Designing a nanobody against the toxin YafQ

The site on YafQ, a type II toxin-antitoxin toxin from Gammaproteobacteria, poses a mixed chemical problem. Leucines, isoleucines and a tyrosine lie among loops rich in aspartate and glutamate. A binder has to cover greasy surface without stranding charged groups away from water.

Target sequence: MRRSCSRTSAYDVPAGRTHRFKKDVALARRRGKDLSKLRHILERLIAEEPLSDRHRDHPLIGDDVGRSECRVEPDWLLLYKLEGEDIIFERTGPHADLFR

Starting nanobody: QVQLQESGGGLVQAGGSLRLSCAASGGTSSLGIMGWFRQAPGKEREFVAASSRSGRSTYYADSVRGRFTISRDNAKNTVYLEMNSLKPEDTAVYYCAAGTGLTRSALRESNVKFWGQGTQVTVSS

Structure prediction before any mutation:
Amino acid sequence: MRRSCSRTSAYDVPAGRTHRFKKDVALARRRGKDLSKLRHILERLIAEEPLSDRHRDHPLIGDDVGRSECRVEPDWLLLYKLEGEDIIFERTGPHADLFR
Amino acid sequence: QVQLQESGGGLVQAGGSLRLSCAASGGTSSLGIMGWFRQAPGKEREFVAASSRSGRSTYYADSVRGRFTISRDNAKNTVYLEMNSLKPEDTAVYYCAAGTGLTRSALRESNVKFWGQGTQVTVSS
């Protein structure tokens, strides 16, 4: 059964996932990554709840698009951006895959 | 390009109140967390308050908690700082700050993407 993402409450940020993000998640699964770690971070970002400092959420320097990066694990990154009322999850994976 | 314009600063007697406004313009669809820093003469710039994009999460420096209230009006792309029970120690230039991220970490000083030009607040005894 497909797990339903939390739909918006009065305070939740609407969220989207790019086609490439979905492929990135499928690849992470094939590589044996624990997707529950990723889901936890996505849920906190959608709810605008704090992330612990180990996730190093920060804006990308010099990125005119306004993307932010955080760490699921030391070499497992999540890229996202804000677009109007939406949060858009763009990419996830190791640094080498995302910044080649 | 995003621009932040502060207003509402001025001279006030101790115990008084002021309300600062910061209006964002240009490219605002990517803006997330917004807030305020301040810099007193001879001191480093310090965090004051922040509001998440939805306004649901607010953050305050310990020195202002209970006296200052941050709010925002996303229809106007404006953030407000209501400052009550002002003390001479609150005298500073207040800067609006904005990031493109969702969490408080996007308003750590080194991560701030956009700064306003600052507005002077002077609290006389």
């Amino acid at each position: 059964m497909r797990r339903s993402c939390s739909r918006t409450s009065a305070y939740d940020v609407p969220a989207g996932r790019t086609h490439r993000f979905k492929k990135d998640v499928a690849l992470a699964r094939r590589r044996g990554k624990d997707l529950s770690k990723l889901r936890h971070i996505l849920e906190r970002l959608i709810a605008e709840e704090p992330l612990s400092d180990r996730h190093r959420d920060h804006p990308l320097i010099g990125d005119d698009v306004g993307r932010s990066e955080c760490r699921v694990e030391p070499d497992w990154l999540l890229l996202y951006k804000l677009e109007g009322e939406d949060i858009i999850f763009e990419r996830t994976g190791p640094h080498a895959d995302l910044f080649r | 390009q995003v621009q932040l314009q502060e207003s509402g600063g001025g001279l006030v007697q101790a115990g008084g109140s002021l309300r600062l406004s910061c209006a964002a313009s240009g490219g605002t669809s990517s803006l997330g967390i917004m807030g305020w820093f301040r810099q007193a003469p001879g001191k480093e710039r310090e965090f004051v308050a922040a509001s998440s994009r939805s306004g649901r999460s607010t953050y305050y420096a310990d020195s202002v908690r209970g006296r200052f209230t941050i709010s925002r009006d996303n229809a106007k792309n404006t953030v407000y700082l209501e400052m009550n029970s002002l003390k001479p120690e609150d005298t500073a230039v207040y800067y609006c700050a904005a990031g493109t991220g969702l969490t408080r970490s996007a308003l750590r000083e080194s991560n701030v993407k956009f700064w306003g030009q600052g507005t002077q607040v002077t609290v006389s005894s």

All structures and binding outcomes here are computed predictions, not measurements. Residues are numbered sequentially along each chain, without an antibody numbering scheme. Each candidate mutates the working design, the best nanobody so far. The first working design is the starting sequence, which has no reliable modelled pose.

Q: What do S30R in CDR1 and S105Q in CDR3 do?

A: Predicted affinity rises, and this becomes the working design. A defined pose appears, with Arg30 hydrogen bonding to the backbone of target Asp64. Gln105 bonds to the backbone of target Leu51 and Ser52 and rests against Asp57. Either mutation could be responsible.

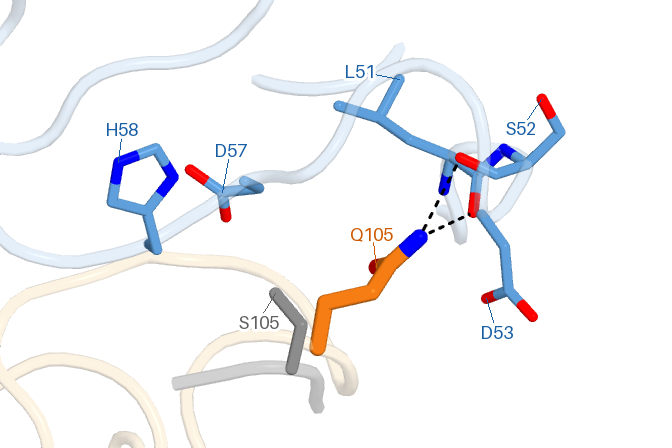
S105Q near target Leu51, Ser52 and Asp57, with the old side chain gray, the new one orange and target residues blue. Throughout, dashed lines are the polar contacts of just the one model drawn; only those that persist from model to model count as bonds in the text.

Q: How does S54D in CDR2 fare with A106T in CDR3?

A: The predicted loss is large, and no convincing pose remains. Ser54 had bonded to target Glu48 through both backbone and side chain, while Ala106 only grazed Asp57. An aspartate may repel Glu48, though threonine could contribute too.

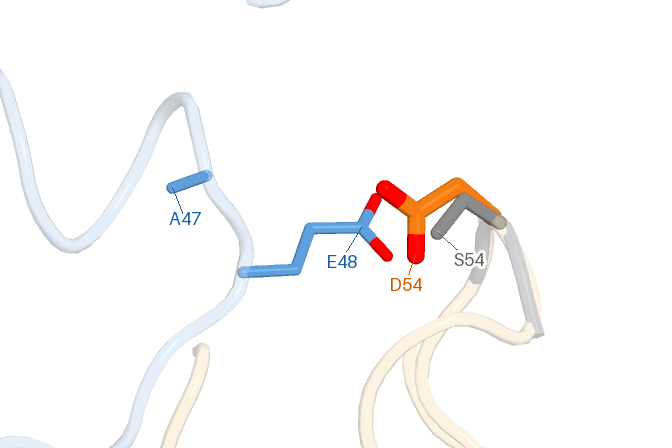
S54D overlaid on the earlier pose, near target Ala47 and Glu48.

Q: What about L102R in CDR3?

A: The modelled interface deteriorates sharply, leaving no dependable pose. Leu102 had nestled against target Leu45, Tyr80, Leu82 and Ile87, with a backbone bond to Tyr80. A charge may be hard to accommodate on such a greasy patch.

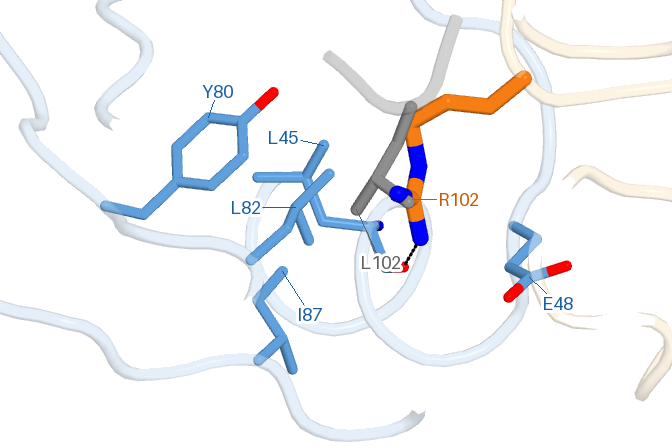
L102R among target Leu45, Glu48, Tyr80, Leu82 and Ile87.

Q: And L102R together with S57N in CDR2?

A: The predicted gain is large, and both are kept. Arg102 preserves leucine's contacts, presumably using its long hydrocarbon stem, and adds bonds to the backbone of target Leu45 and Ile46 and a salt bridge to Glu48. Binder Arg53 gains contact with target Gly84, while binder Tyr59 eases off Pro50.

Arginine's fortunes evidently depend on S57N. Yet Asn57 bonds to the target's Glu48 backbone just as serine did, so the contacts don't explain the rescue.

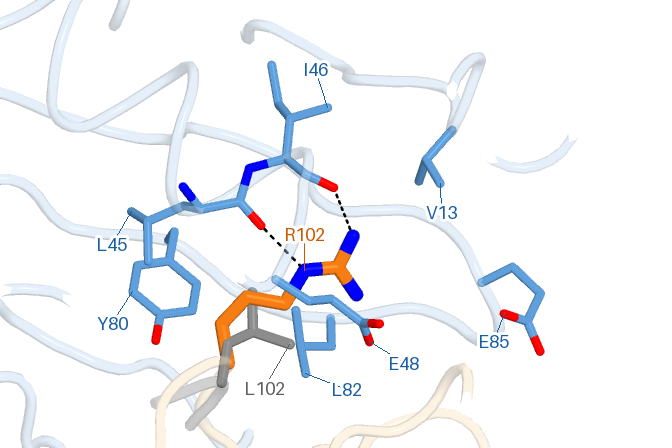
L102R with target Leu45, Ile46, Glu48, Tyr80 and Leu82.

Q: What happens with S52R and Y59W, both in CDR2?

A: Predicted affinity falls steeply, and the pose becomes uncertain. Binder Ser52 had sat against target Glu48 and hydrogen bonded to it, while Tyr59 skimmed Glu48 and Pro50. Both replacements are bulkier, so crowding may outweigh any attraction between arginine and glutamate.

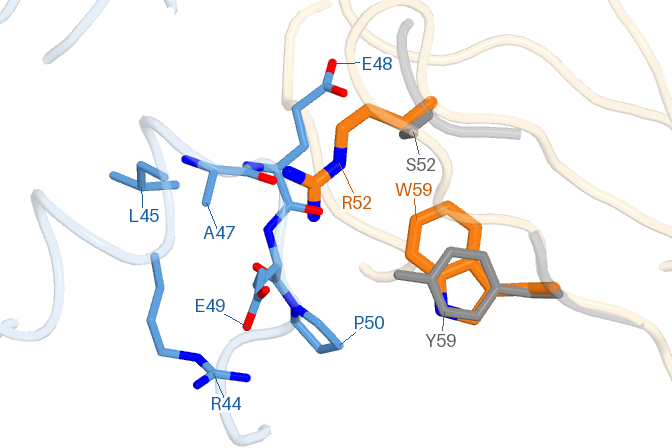
S52R and Y59W overlaid on the earlier pose, near target Glu48 and Pro50.

Q: How do Q105H and R108Q in CDR3 compare?

A: They are expected to reduce affinity greatly. Of glutamine's bonds to the backbone of target Leu51, Ser52 and Asp57, His105 keeps only the first, though it packs against Asp53 and Asp57. Gln108 gives up arginine's salt bridge to target Asp53. Binder Arg56, Thr103 and Asn111 also lose contacts, and a new bond from Asn57 to the target's Ala47 backbone apparently cannot compensate.

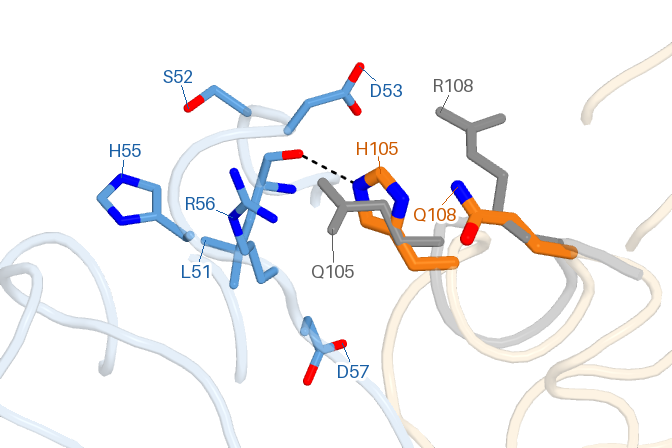
Q105H and R108Q near target Leu51, Ser52, Asp53 and Asp57.

Q: What follows from I33V in CDR1 with R108Y?

A: The modelled interface improves, and both join the working design. Tyr108 replaces the salt bridge to target Asp53 with a hydrogen bond and packing, so positive charge seems optional here. Binder Thr103 loses a backbone bond to target Asp57. Neither residue at 33 makes lasting contact, but an indirect contribution remains possible.

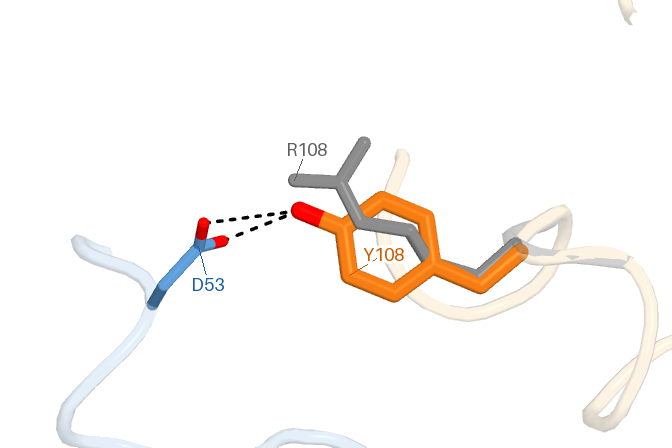
R108Y beside target Asp53.

Q: What is the effect of T103G and Q105K in CDR3?

A: The predicted effect is strongly negative, with no trustworthy pose. Thr103 had packed against target Leu51 and Asp57 and bonded to the latter. Glycine removes that side chain, while lysine probably cannot reproduce the backbone bonds of Gln105, whose amide both donates and accepts.

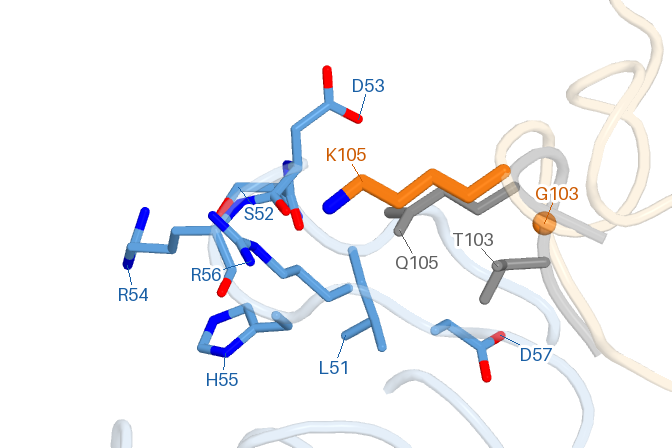
T103G and Q105K overlaid on the earlier pose, near target Leu51, Ser52 and Asp57.

Q: How about R102E and K113N in CDR3?

A: Predicted affinity drops far, and the binder finds no settled position. Glutamate puts negative charge near target Glu48 and cannot donate arginine's bonds to the Leu45 and Ile46 backbone. Lys113 had leaned on target Pro59, so shortening it may add to the cost.

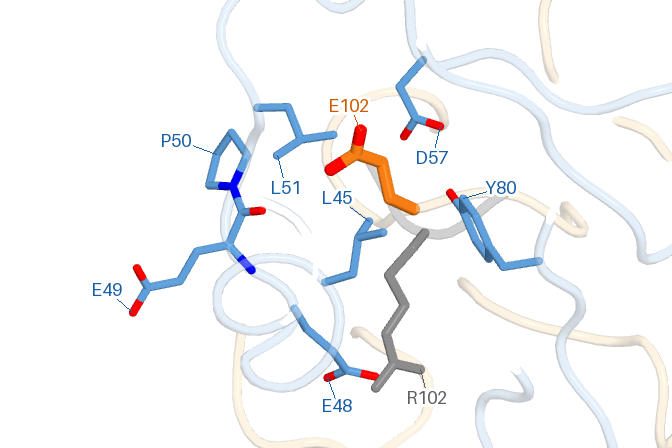
R102E near target Leu45, Glu48 and Tyr80.

Q: What does Y59F do alone?

A: Predicted affinity is essentially unchanged, and the working design stays. Tyr59 only brushed target Glu48 and Pro50, and phenylalanine makes no consistent contact. The hydroxyl appears dispensable.

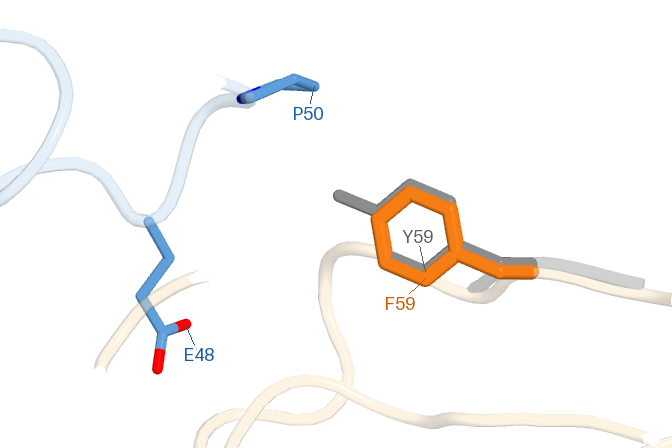
Y59F near target Glu48 and Pro50.

Q: And Y108N alone?

A: A large predicted loss follows, without a credible pose. Tyr108 had both bonded to and packed against target Asp53. Asparagine can donate hydrogen bonds too, but probably lacks the reach and surface of the ring.

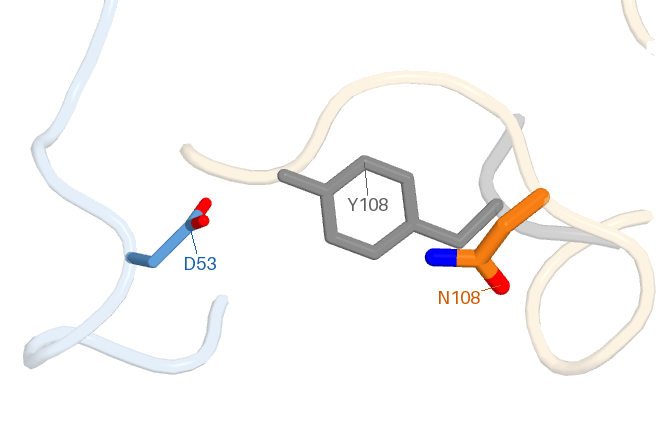
Y108N overlaid on the earlier pose, beside target Asp53.

Q: What does A106H change?

A: It is expected to enhance affinity and is carried forward. Alanine had no persistent contact, whereas His106 hydrogen bonds to target Asp57 and Tyr80 and packs against Asp57, His58 and Pro59. As the only mutation, it earns the credit, probably by filling unused space with a polar ring.

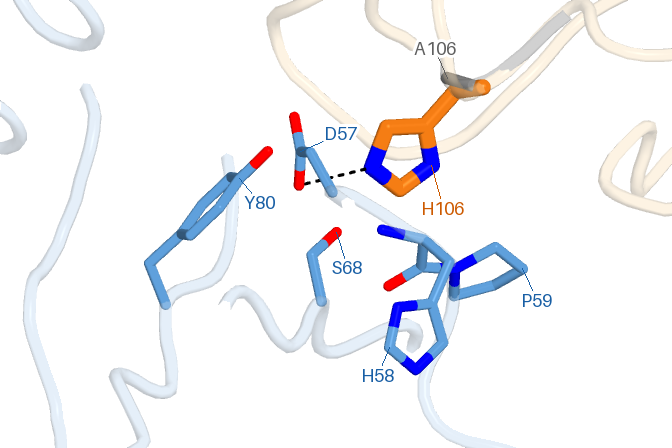
A106H among target Asp57, His58, Pro59 and Tyr80.

Q: How does Y59M fare with T103K?

A: The modelled interface deteriorates badly and loses its defined pose. Lysine might seem suited to target Asp57, but may be too long for threonine's place against Asp57 and Leu51. Methionine also removes a ring that lightly touched target Pro50, so the cause is unresolved.

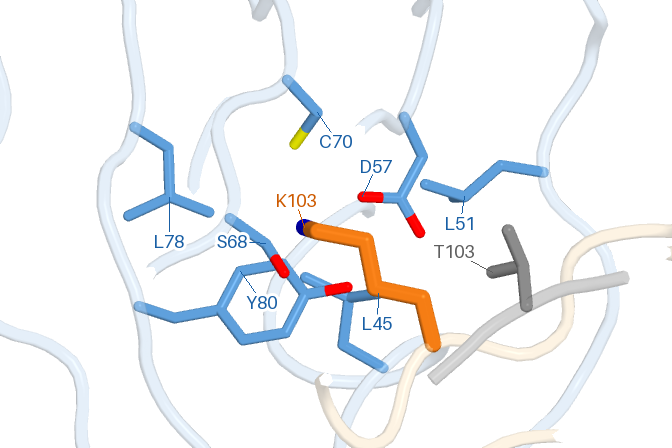
T103K overlaid on the earlier pose, near target Leu51, Asp57 and Tyr80.

Q: What if T103K is paired with Q105E?

A: Predicted affinity falls heavily, again with no reliable pose. Besides the loss of threonine's contacts, Glu105 brings negative charge beside target Asp57. It also lacks the amide hydrogens that glutamine can offer the backbone around target Leu51 and Ser52.

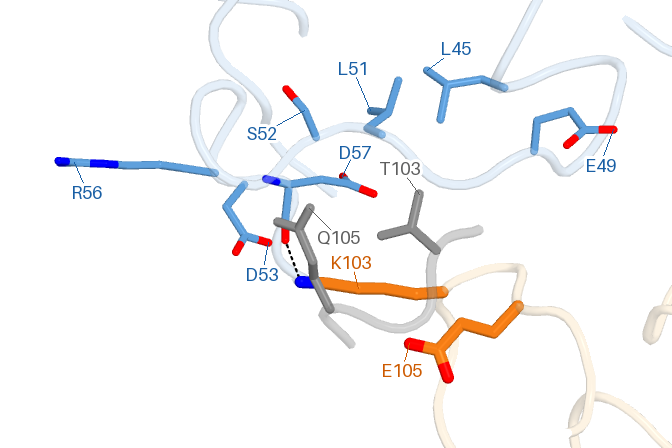
T103K and Q105E near target Leu51, Ser52 and Asp57.

Q: What comes of Y59L?

A: The predicted effect is severely negative, and the pose is no longer secure. Tyrosine's faint contact with target Pro50 doesn't explain this. Since phenylalanine was tolerated, an aromatic ring of that size may support the binder's own structure.

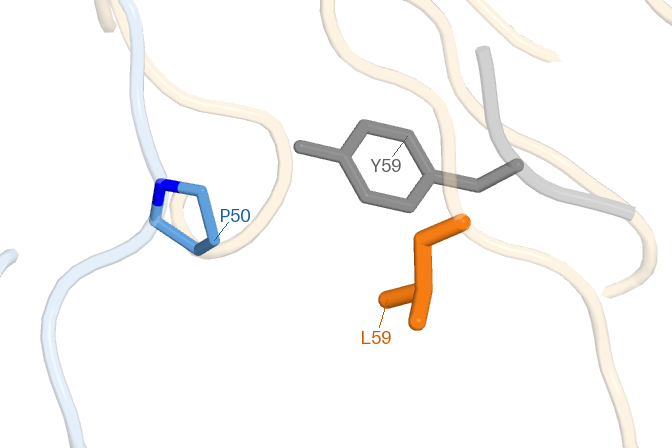
Y59L beside target Pro50.

Q: What do Y108D and N111D do in CDR3?

A: They bring a large predicted loss and no firm pose. Tyr108 had bonded to target Asp53, and Asn111 had rested on target Pro59. Two more carboxylates facing an acidic surface plausibly cause repulsion.

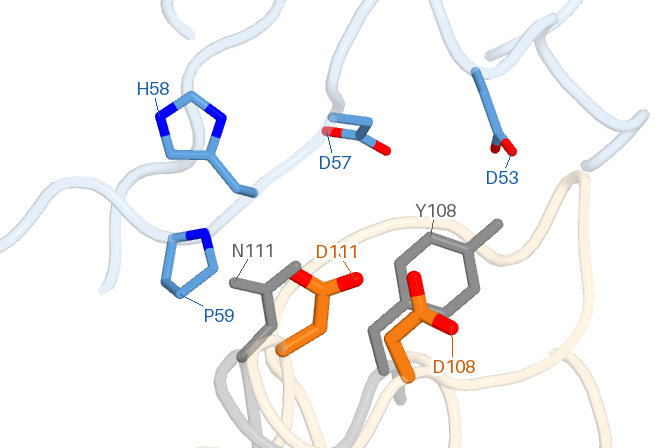
Y108D and N111D overlaid on the earlier pose, near target Asp53, Asp57 and Pro59.

Q: How about S54E with Y108K?

A: The pair is expected to reduce affinity sharply, and no clear pose emerges. Glu54 replaces a hydroxyl bonded to target Glu48 with a like charge, echoing S54D. Lys108 could in principle pair with target Asp53 as tyrosine's substitute, but its own effect cannot be separated.

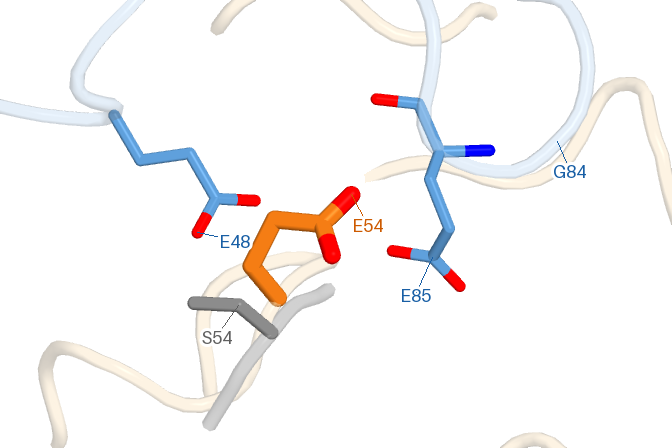
S54E overlaid on the earlier pose, near target Glu48, Gly84 and Glu85.

Q: What happens with R102I and T103G?

A: Predicted affinity falls, though a pose survives. Ile102 retains most of arginine's packing and the backbone bond to target Tyr80, but loses Ile87 and the bond to the Leu45 backbone. Gly103 holds only a backbone bond to target Asp57. Binder Arg53 shifts its salt bridge from target Glu85 to Glu48. Thinner packing at both mutated positions may explain the decline.

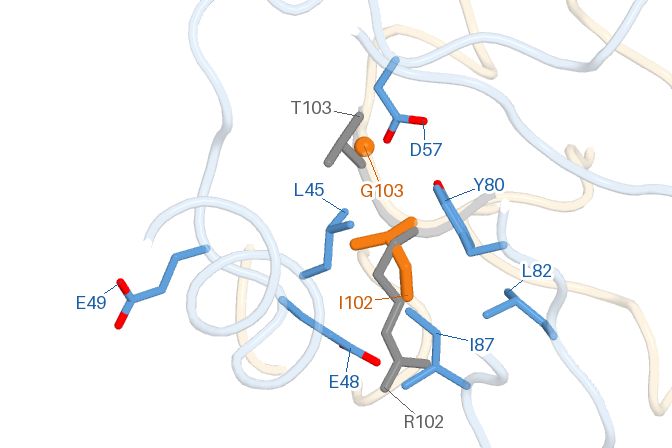
R102I and T103G near target Leu45, Asp57, Tyr80 and Ile87.

The best design overall is the A106H candidate, which carries S30R, I33V, S57N, L102R, S105Q, A106H and R108Y. Its modelled interface is confident and far better than the start.

Final nanobody: QVQLQESGGGLVQAGGSLRLSCAASGGTSRLGVMGWFRQAPGKEREFVAASSRSGRNTYYADSVRGRFTISRDNAKNTVYLEMNSLKPEDTAVYYCAAGTGRTRQHLYESNVKFWGQGTQVTVSS

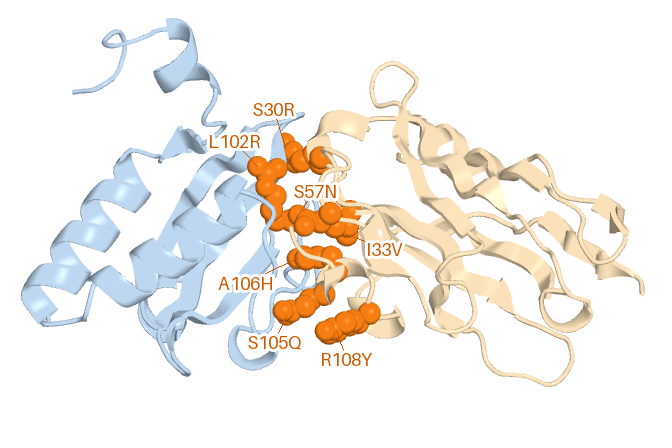
The final complex, with the target pale blue, the binder pale orange and side chains that differ from the start as orange spheres.

The predictions favor a CDR3 that combines packing with hydrogen bonds. Binder position 102 suits a long side chain across target Leu45, Tyr80, Leu82 and Ile87, with arginine succeeding only alongside Asn57 in CDR2. Compact Thr103, the amide of Gln105 and the polar ring of His106 surround target Asp57. Position 108 favors a long-reaching donor such as tyrosine for target Asp53, while Asn111 and Lys113 rest on target Pro59.

In CDR2, the models favor small hydroxyls at 52 and 54 for target Glu48, Arg53 to pair with target Glu85, and tyrosine or phenylalanine at 59. They argue against new acidic residues facing this site, a short side chain at 108 and leucine at 59. Positive charge is no automatic remedy, since every candidate that introduces a lysine is a predicted loss, though always with a second mutation present.